# Shaping a minibinder for S-methyl-5'-thioadenosine phosphorylase

The target is an archaeal S-methyl-5'-thioadenosine phosphorylase.

Target sequence: MNFNNKDIEIGIIGGSGADIDLQDVKDVKIYTPYGAPSDLIKIGKFGNKKVAFLERHGPKHILPPHSINYRANIWAMKELGVKRIFSPCAVGGLTPKTDKGVFVVVDQYIDRTYGRKQTFYDGGEVCHISQADPFCPEINDLFYKTGVDIGLNIIKGGTYICVNGPRFSTRAESRMFAQWGGDIIGMTVFPEVVLAAEMNMCYSSIATVTDLDCWASECPNCGIVMYGDKCSKCEGPIKPMVVSIEEVIETMNQNTDNLRKLIENVIPKIPSELGCQCSHRKDGAIF

Starting binder: RKRKKKIISLQQAGRLARALADWFEWQLSQARRMIRRRGDEDSEEGKEKLEKVKEELYEEMLRYVDRENDDDDDDDDDDDDD

Backbone model:
């Protein structure tokens, strides 16, 4: 079995909702110097493109975010020849505009994780990789334009607060993240994004909002407001927001279906050559 | 016809939607993939199969929420209210 297939162009590291209808799927086991990836990698076809798919959280989704072997996952994609990573993820919203059902094309992150291995360069060589603009702008534009064309509620750009997990944030932490200018919160974009950069791969993260994070309260007069003793707009009483299980299931079902459609519509549009600088991110960075 | 709505907190919703999201969406995606491969996606039979999977997932989520409350004996609700 040949594991180095030059025509595998696209890698998808799936969290929530990566329901791509690949044809002729083969499961491939990849060994890495960093240990085992989260799962066997599925290699299949979508139209005339070969796609590698990896379940980020492993079989039956049992790997918590802080235990994922991100270095093995990204290394394995690079070994397969992948040039472009799509990284869908479920997130909480940190603003009223990033409410359930909204899609965000991520363009910044703030790392609040602890102890995660975030580099392939552990000694001998040092890589000072630039992270001012961590995501691929051309793939991001393509996801955004395609999302608009197929009728999604999609936002171009947003700051992903990446917490270590597995616990959820306190109300104080959630409020702090919102006040920092975070738009969405999740547990998995870091260190995937920086590791992809160290491998000169394009990386694009499409976040699907499933719920508001616990900064949010409800004011009967003003709608969604920041958690506190009283409404910051009208000073009236506020209450914790609640949802039904039915609403959670419907949001996840809609997000899953919409994410599948978005990714499947983007795959045929990926050109063989992108004009971005992602393949040059290491230039001048290694000492 | 219509099951009793189970109202949950944002943190409970976050657990279901983000912490269990990959497991839940993996289950749902397997069902959809099977339906699509048979060409049933838009048929009444395919829609019924998908709704049955959604109902099974609802019941699993409800068991998860009820198990959480039973383990805590409602002491966490008192502590959170204080």
């Amino acid at each position: 079995m040949n594991f180095n297939n030059k025509d595998i162009e696209i890698g998808i590291i799936g969290g929530s909702g990566a329901d791509i209808d690949l044809q002729d799927v083969k499961d491939v086991k990849i060994y890495t110097p960093y240990g085992a990836p989260s799962d066997l990698i599925k290699i299949g076809k979508f139209g005339n493109k070969k796609v590698a798919f990896l379940e980020r959280h492993g079989p039956k989704h049992i790997l918590p975010p802080h235990s994922i072997n991100y270095r093995a996952n990204i290394w394995a994609m690079k070994e397969l020849g992948v040039k472009r990573i799509f990284s869908p993820c479920a997130v909480g919203g940190l603003t009223p505009k990033t409410d359930k059902g909204v899609f965000v094309v991520v363009d910044q992150y703030i790392d609040r994780t602890y102890g995660r291995k975030q580099t392939f360069y552990d000694g001998g060589e040092v890589c000072h990789i630039s992270q001012a603009d961590p995501f691929c702008p051309e793939i991001n534009d393509l996801f955004y334009k395609t999302g608009v064309d197929i009728g999604l509620n999609i936002i171009k750009g947003g700051t992903y607060i990446c917490v270590n997990g597995p616990r959820f944030s306190t109300r104080a932490e959630s409020r702090m993240f919102a006040q920092w200018g975070g738009d969405i919160i999740g547990m998995t974009v870091f260190p995937e994004v920086v590791l992809a950069a160290e491998m000169n791969m394009c990386y694009s993260s499409i976040a699907t909002v499933t719920d508001l994070d616990c900064w949010a309260s409800e004011c009967p007069n003003c709608g969604i407001v920041m958690y506190g003793d009283k409404c910051s707009k009208c000073e009236g009483p506020i209450k914790p927001m609640v949802v039904s299980i039915e609403e959670v299931i419907e949001t996840m079902n809609q997000n899953t279906d919409n994410l599948r459609k978005l990714i499947e519509n983007v795959i045929p549009k990926i050109p063989s050559e992108l004009g971005c600088q992602c393949s040059h991110r290491k230039d001048g960075a290694i000492f | 016809r219509k099951r009793k709505k189970k109202i949950i907190s944002l943190q409970q919703a976050g657990r279901l939607a983000r912490a269990l999201a990959d497991w839940f969406e993996w289950q749902l995606s397997q069902a959809r993939r099977m339906i699509r491969r048979r060409g049933d996606e838009d048929s009444e039979e395919g829609k019924e199969k998908l709704e049955k999977v959604k109902e099974e997932l609802y019941e699993e989520m409800l068991r998860y929420v009820d198990r959480e409350n039973d383990d805590d004996d409602d002491d966490d609700d008192d502590d959170d209210d204080d």

All structures and outcomes here come from computation, not from laboratory measurement.

## The first helix and the loop before it

Problem: What does Q11W+L62I, one replacement in each binder helix, do?

Solution: The mutant is predicted to bind worse. Gln11 rests against target Phe168 and Cys214 and hydrogen-bonds to the Ser169 backbone, whereas binder Leu62 only grazes target Ile245. The mutant cannot be placed reliably. Tryptophan may fit the glutamine's site poorly, but either replacement could be responsible.

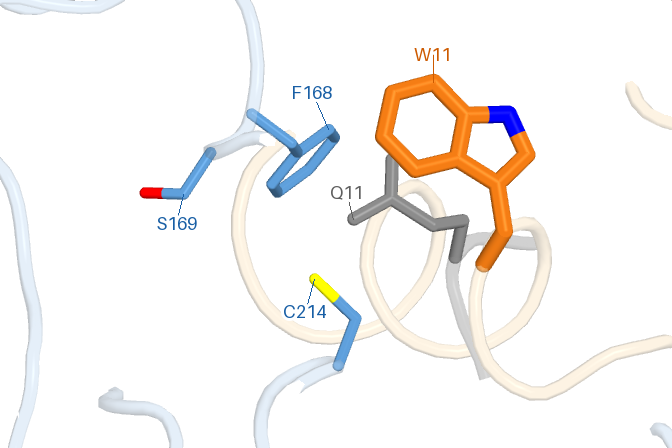
Q11W beside target Phe168, Ser169 and Cys214, with the old side chain gray, the new one orange and target residues blue. Throughout, dashed lines are the polar contacts of just the one model drawn; the description keeps to bonds found in a majority of the models.

Problem: How does E25I, in the first helix, fare?

Solution: Predicted binding is about the same. Glu25 touches target Gly17 and hydrogen-bonds to Thr256. Isoleucine gives up that bond but lies against target Ser16 and Thr256, perhaps an even trade.

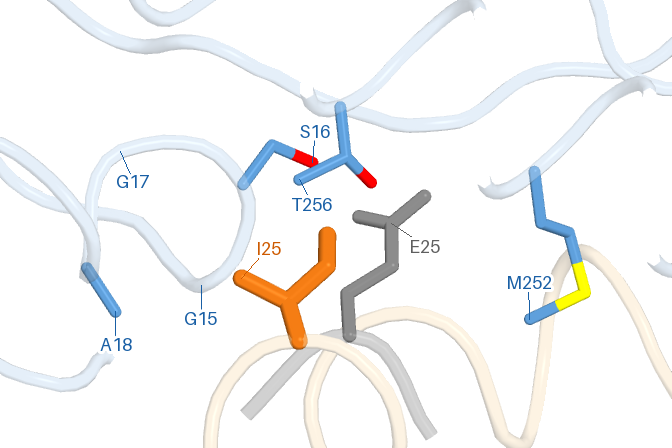
E25I among target Ser16, Gly17, Met252 and Thr256.

Problem: What follows from I8W in the binder's N-terminal loop?

Solution: It is predicted to impair binding. Ile8 pairs its backbone with target Val243 and nestles against Val243 and Ile245. Tryptophan yields no dependable model of the complex, possibly because its ring is too bulky here.

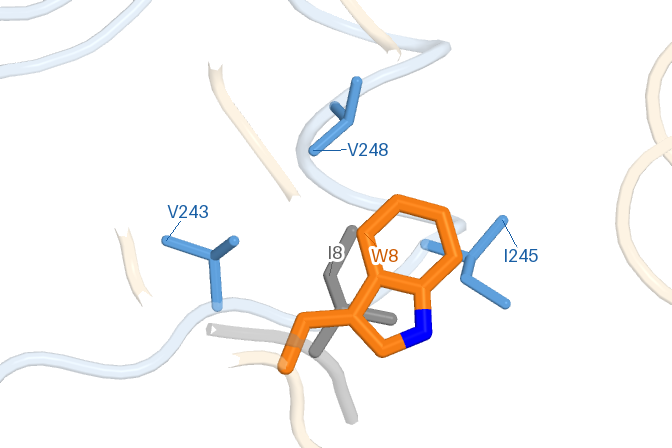
I8W near target Val243, Ile245 and Val248.

Problem: And I8V at the same position?

Solution: Predicted binding hardly changes. Valine keeps the backbone hydrogen bond and the packing with target Val243 and Ile245, suggesting that a compact branched side chain suffices.

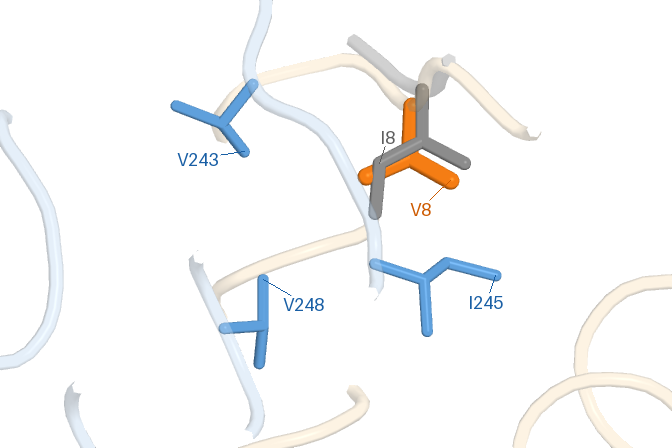
I8V near target Val243, Ile245 and Val248.

Problem: What happens with L10F+L16S, early in the first helix?

Solution: This mutant is predicted to bind far worse. Leu10 leans on target Met241, and binder Leu16 skims target Ile245, Val248 and Met252. No reliable pose emerges. Added bulk at position 10, lost hydrophobic surface at 16, or both may be the cause.

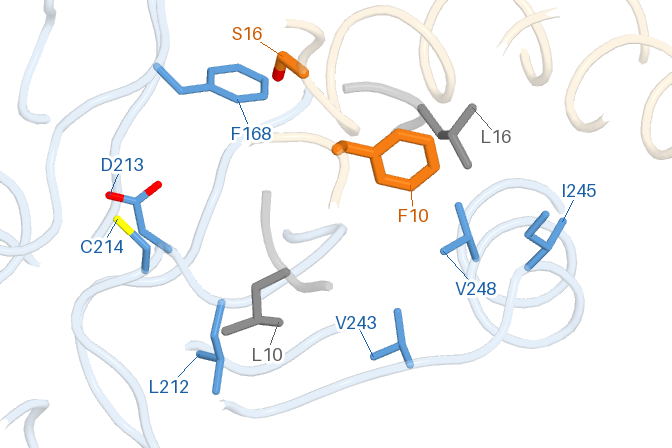
L10F+L16S laid onto the incumbent's pose, near target Phe168, Leu212, Val243, Ile245 and Val248.

Problem: How does K4Y+L16D, spanning loop and helix, compare?

Solution: The pair is predicted to impair binding severely. Lys4 only brushes target Glu246, and the mutant has no trustworthy pose. A charge at binder position 16, beside nonpolar target side chains, is a plausible cause, though it is not tested alone.

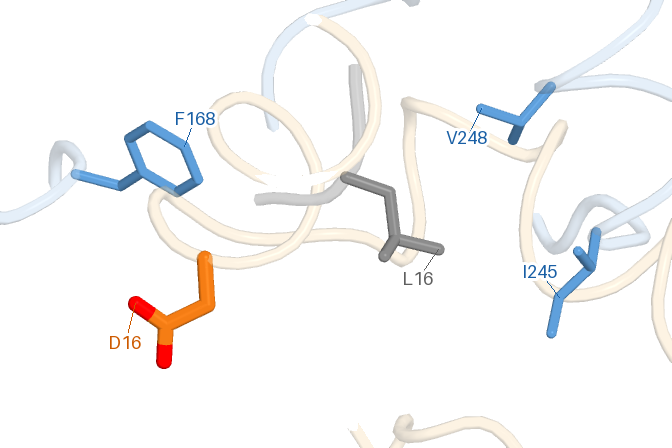
L16D laid onto the incumbent's pose, near target Phe168, Ile245 and Val248.

Problem: What does K5R do in the loop?

Solution: Predicted binding stays level. Lysine makes only glancing contact with target Glu246, and arginine, also positive, does little more with Ser244 and Glu246.

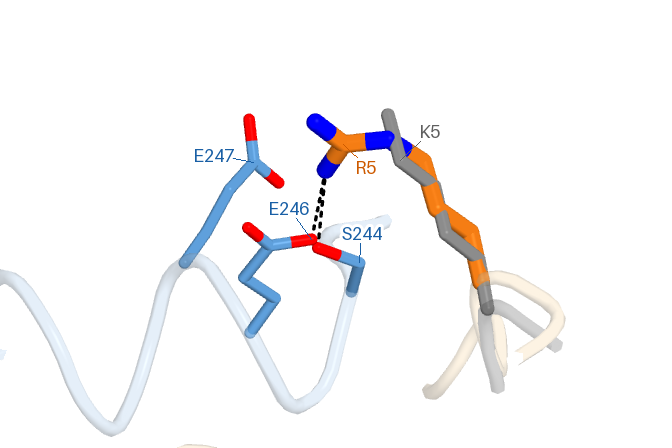
K5R beside target Ser244, Glu246 and Glu247.

Problem: What about K5I, which removes that charge?

Solution: Again, predicted binding is essentially unchanged. Isoleucine just reaches target Ser244 and Glu246, and new salt bridges elsewhere bring no evident benefit. The starting design remains the incumbent.

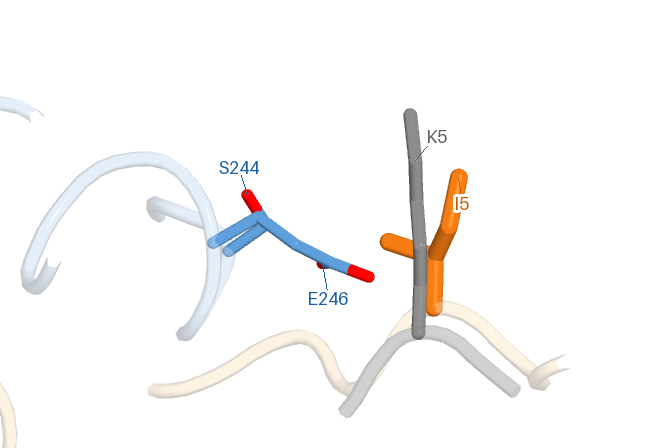
K5I beside target Ser244 and Glu246.

## Along the target's Ser16 region and C-terminal helix

Problem: What is the effect of S29N, farther along the first helix?

Solution: It is predicted to improve binding, and the mutant becomes the incumbent. Ser29 simply touches target Asp19. Asparagine keeps that contact and hydrogen-bonds to both Asp19 and the Ser16 backbone, so its longer amide probably reaches partners that serine cannot. Binder Glu25 also gains a salt bridge with target Arg260.

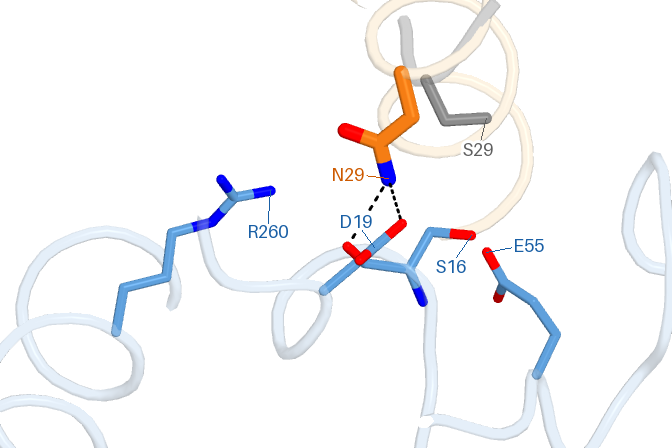
S29N near target Ser16, Asp19 and Arg260, with the old binder laid onto the new pose.

Problem: How does L16I+E25I fare in the same helix?

Solution: The mutant is predicted to bind far worse. Ile16 touches target Ile245 as well as leucine's partner Val248. Binder Ile25 lies against target Gly17 and Thr256 but forfeits the Arg260 salt bridge, and binder Asn29 loses its bond to target Ser16. E25I alone is neutral in the starting design, which casts suspicion on Ile16, although glutamate may matter more once Asn29 is present.

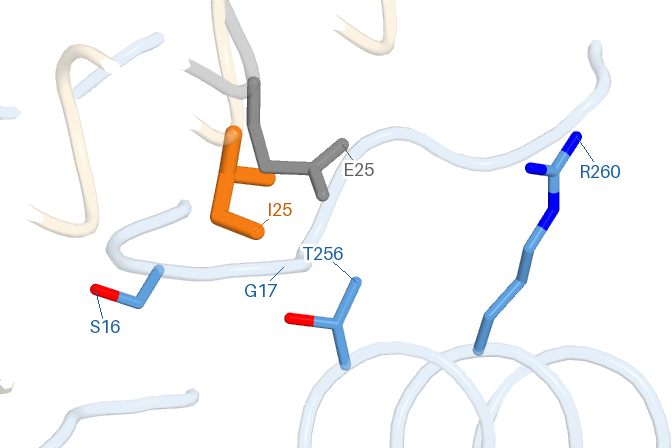
E25I among target Ser16, Gly17, Thr256 and Arg260.

Problem: What comes of R32S, late in the first helix?

Solution: It is predicted to impair binding. Arg32 sits near the like-charged target Arg260, while serine makes no lasting target contact. That does not explain the result, though packing lost elsewhere, including binder Ala21 against target Met252, may contribute.

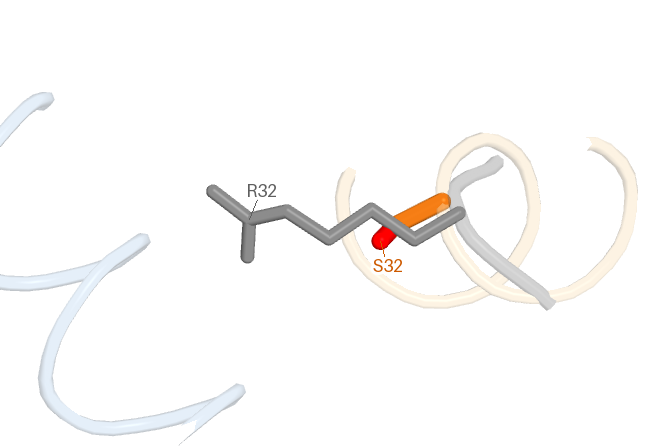
R32S with the old binder laid onto the new pose and no target residue close enough to draw.

Problem: What does E25I+L57Q, involving both helices, do?

Solution: This mutant is predicted to bind better and takes over as the incumbent. Ile25 trades the salt bridge with target Arg260 for packing against Met252, Asn253 and Thr256. Binder Leu57 has no consistent target partner, whereas glutamine hydrogen-bonds to target Asn253. That bond may be the advantage, but L57Q is never tried alone.

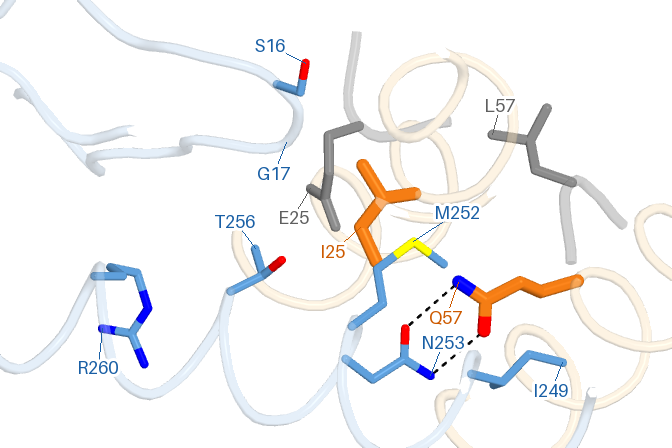
E25I+L57Q near target Met252, Asn253, Thr256 and Arg260.

Problem: How does L28Y+R36K, in the first helix, compare?

Solution: The pair is predicted to improve binding, and both replacements are carried forward. Tyr28 preserves leucine's packing against target Asn253 and adds a hydrogen bond to Asp257. Binder Lys36 keeps the salt bridge to target Asp21, drops the one to Asp19 and no longer crowds Arg260. The new bond, reduced repulsion or both could account for the gain.

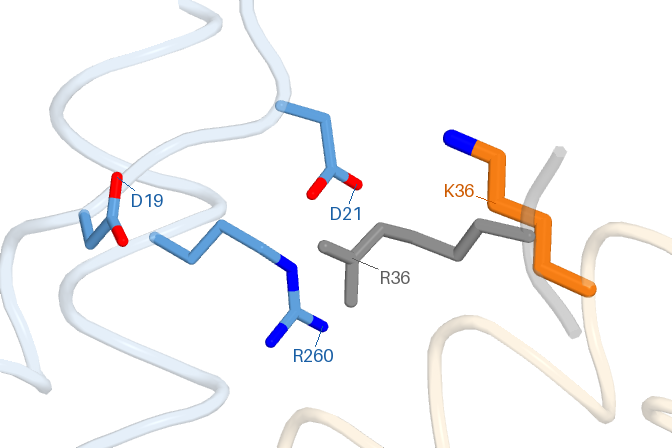
R36K near target Asp19, Asp21 and Arg260.

## Around target Thr210 and the Met241–Met252 stretch

Problem: What happens with I7K+A17R, in the loop and first helix?

Solution: The mutant is predicted to bind far worse. Lys7 retains isoleucine's contacts with target Val242 and Ser244. Binder Ala17 sits against target Thr210, where arginine adds a hydrogen bond and a salt bridge to Asp211. However, binder Arg15 leaves target Phe168, and binder Arg18 leaves target Ala90 and Val91, suggesting that the long side chain displaces its neighbors.

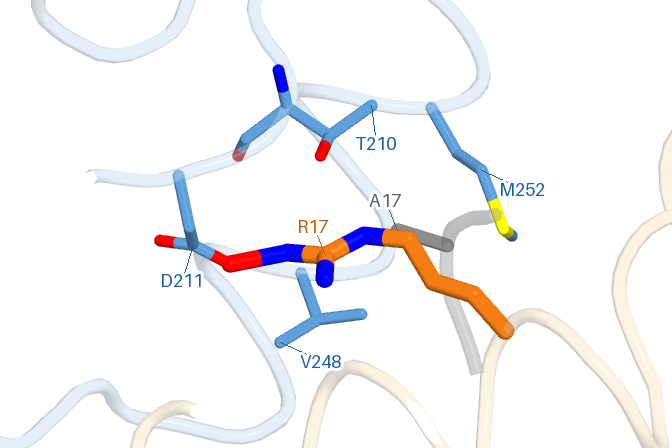
A17R among target Thr210, Asp211, Val248 and Met252.

Problem: What of I7K+M61A, in the loop and second helix?

Solution: It is predicted to bind worse. Lys7 holds on to target Val242 but not Ser244. Binder Met61 covers target Ile245, Val248, Ile249 and Met252, a patch that alanine scarcely reaches. Lost hydrophobic packing is a likely cause, though I7K may share the blame.

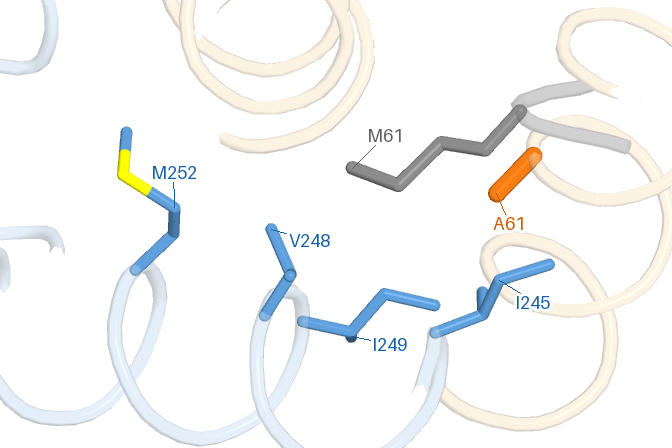
M61A facing target Ile245, Val248, Ile249 and Met252.

Problem: What does S9Q+L10F do where the loop meets the first helix?

Solution: It is predicted to impair binding greatly. Position 9 stays at the fringe of the interface. Leu10 touches target Leu212 and Met241, and phenylalanine extends to Asp211, Val242 and Val243 while pairing backbones with Met241. Meanwhile, binder Gln11 loses target Phe168 and Ser169, so the ring may win its contacts at a neighbor's expense. Neither replacement is isolated.

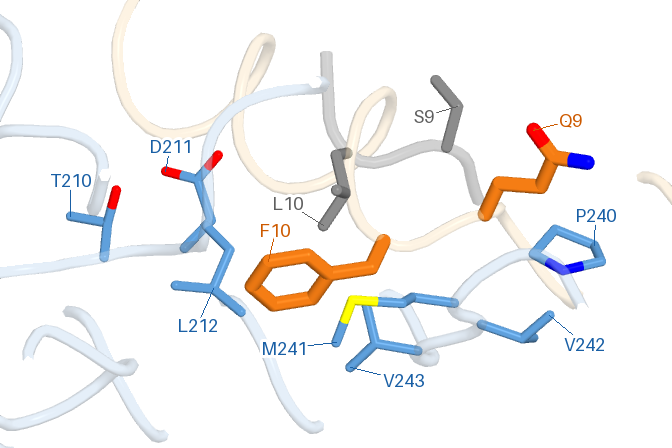
S9Q+L10F near target Asp211, Leu212, Met241, Val242 and Val243.

Problem: How does A17R fare on its own?

Solution: It is predicted to bind far worse, so this replacement needs no help from I7K to do harm. Arginine again bonds to target Thr210 and Asp211, but binder Ile8, Gln11 and Arg15 lose contact with target Ile245, Cys214 and Phe168, respectively. Alanine's small size probably lets the helix sit close.

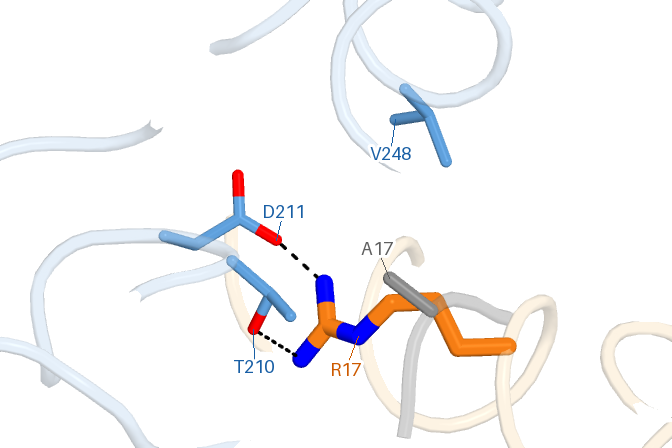
A17R beside target Thr210, Asp211 and Val248.

## The whole interface

The best design carries E25I+L28Y+S29N+R36K+L57Q and is predicted to bind far better than the start, with a confidently modelled interface.

Final binder: RKRKKKIISLQQAGRLARALADWFIWQYNQARRMIKRRGDEDSEEGKEKLEKVKEEQYEEMLRYVDRENDDDDDDDDDDDDD

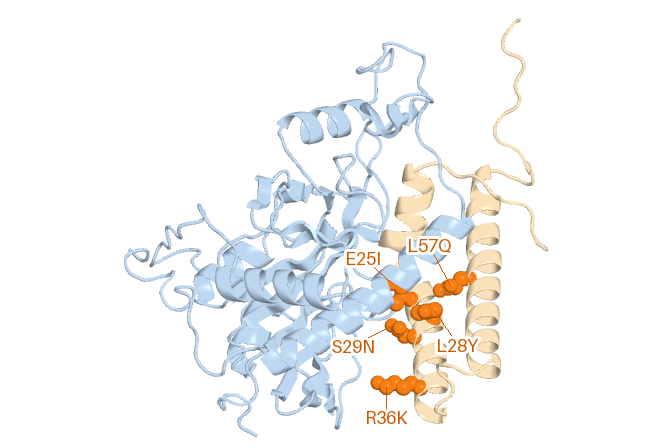
The final complex, with the target pale blue, the binder pale orange and side chains that differ from the start as orange spheres.

The predictions favor a binder whose loop pairs backbones with target Ile245 and Val243 through positions 6 and 8, with isoleucine or valine at 8. Position 5 is tolerant. Binder Gln11 engages target Phe168 and Ser169, binder Arg18 bridges to target Asp211, and binder Tyr58 and Met61 supply large side chains for the hydrophobic patch around target Ile245 and Ile249.

The favored designs also place polar groups within reach of partners: Asn29 for the target's Ser16 backbone, Tyr28 for target Asp257, Gln57 for target Asn253 and Lys36 for target Asp21. Binder Ile25 is favored in company with Gln57.

The predictions argue against tryptophan at binder position 8 and arginine at 17, where alanine suits. Less certainly, since the evidence comes from paired replacements, they favor keeping Leu10, Gln11, Leu16 and Met61. They also favor Arg32 over serine despite its like-charged target neighbor, and they disfavor bulky side chains that gain local contacts while dislodging those around them.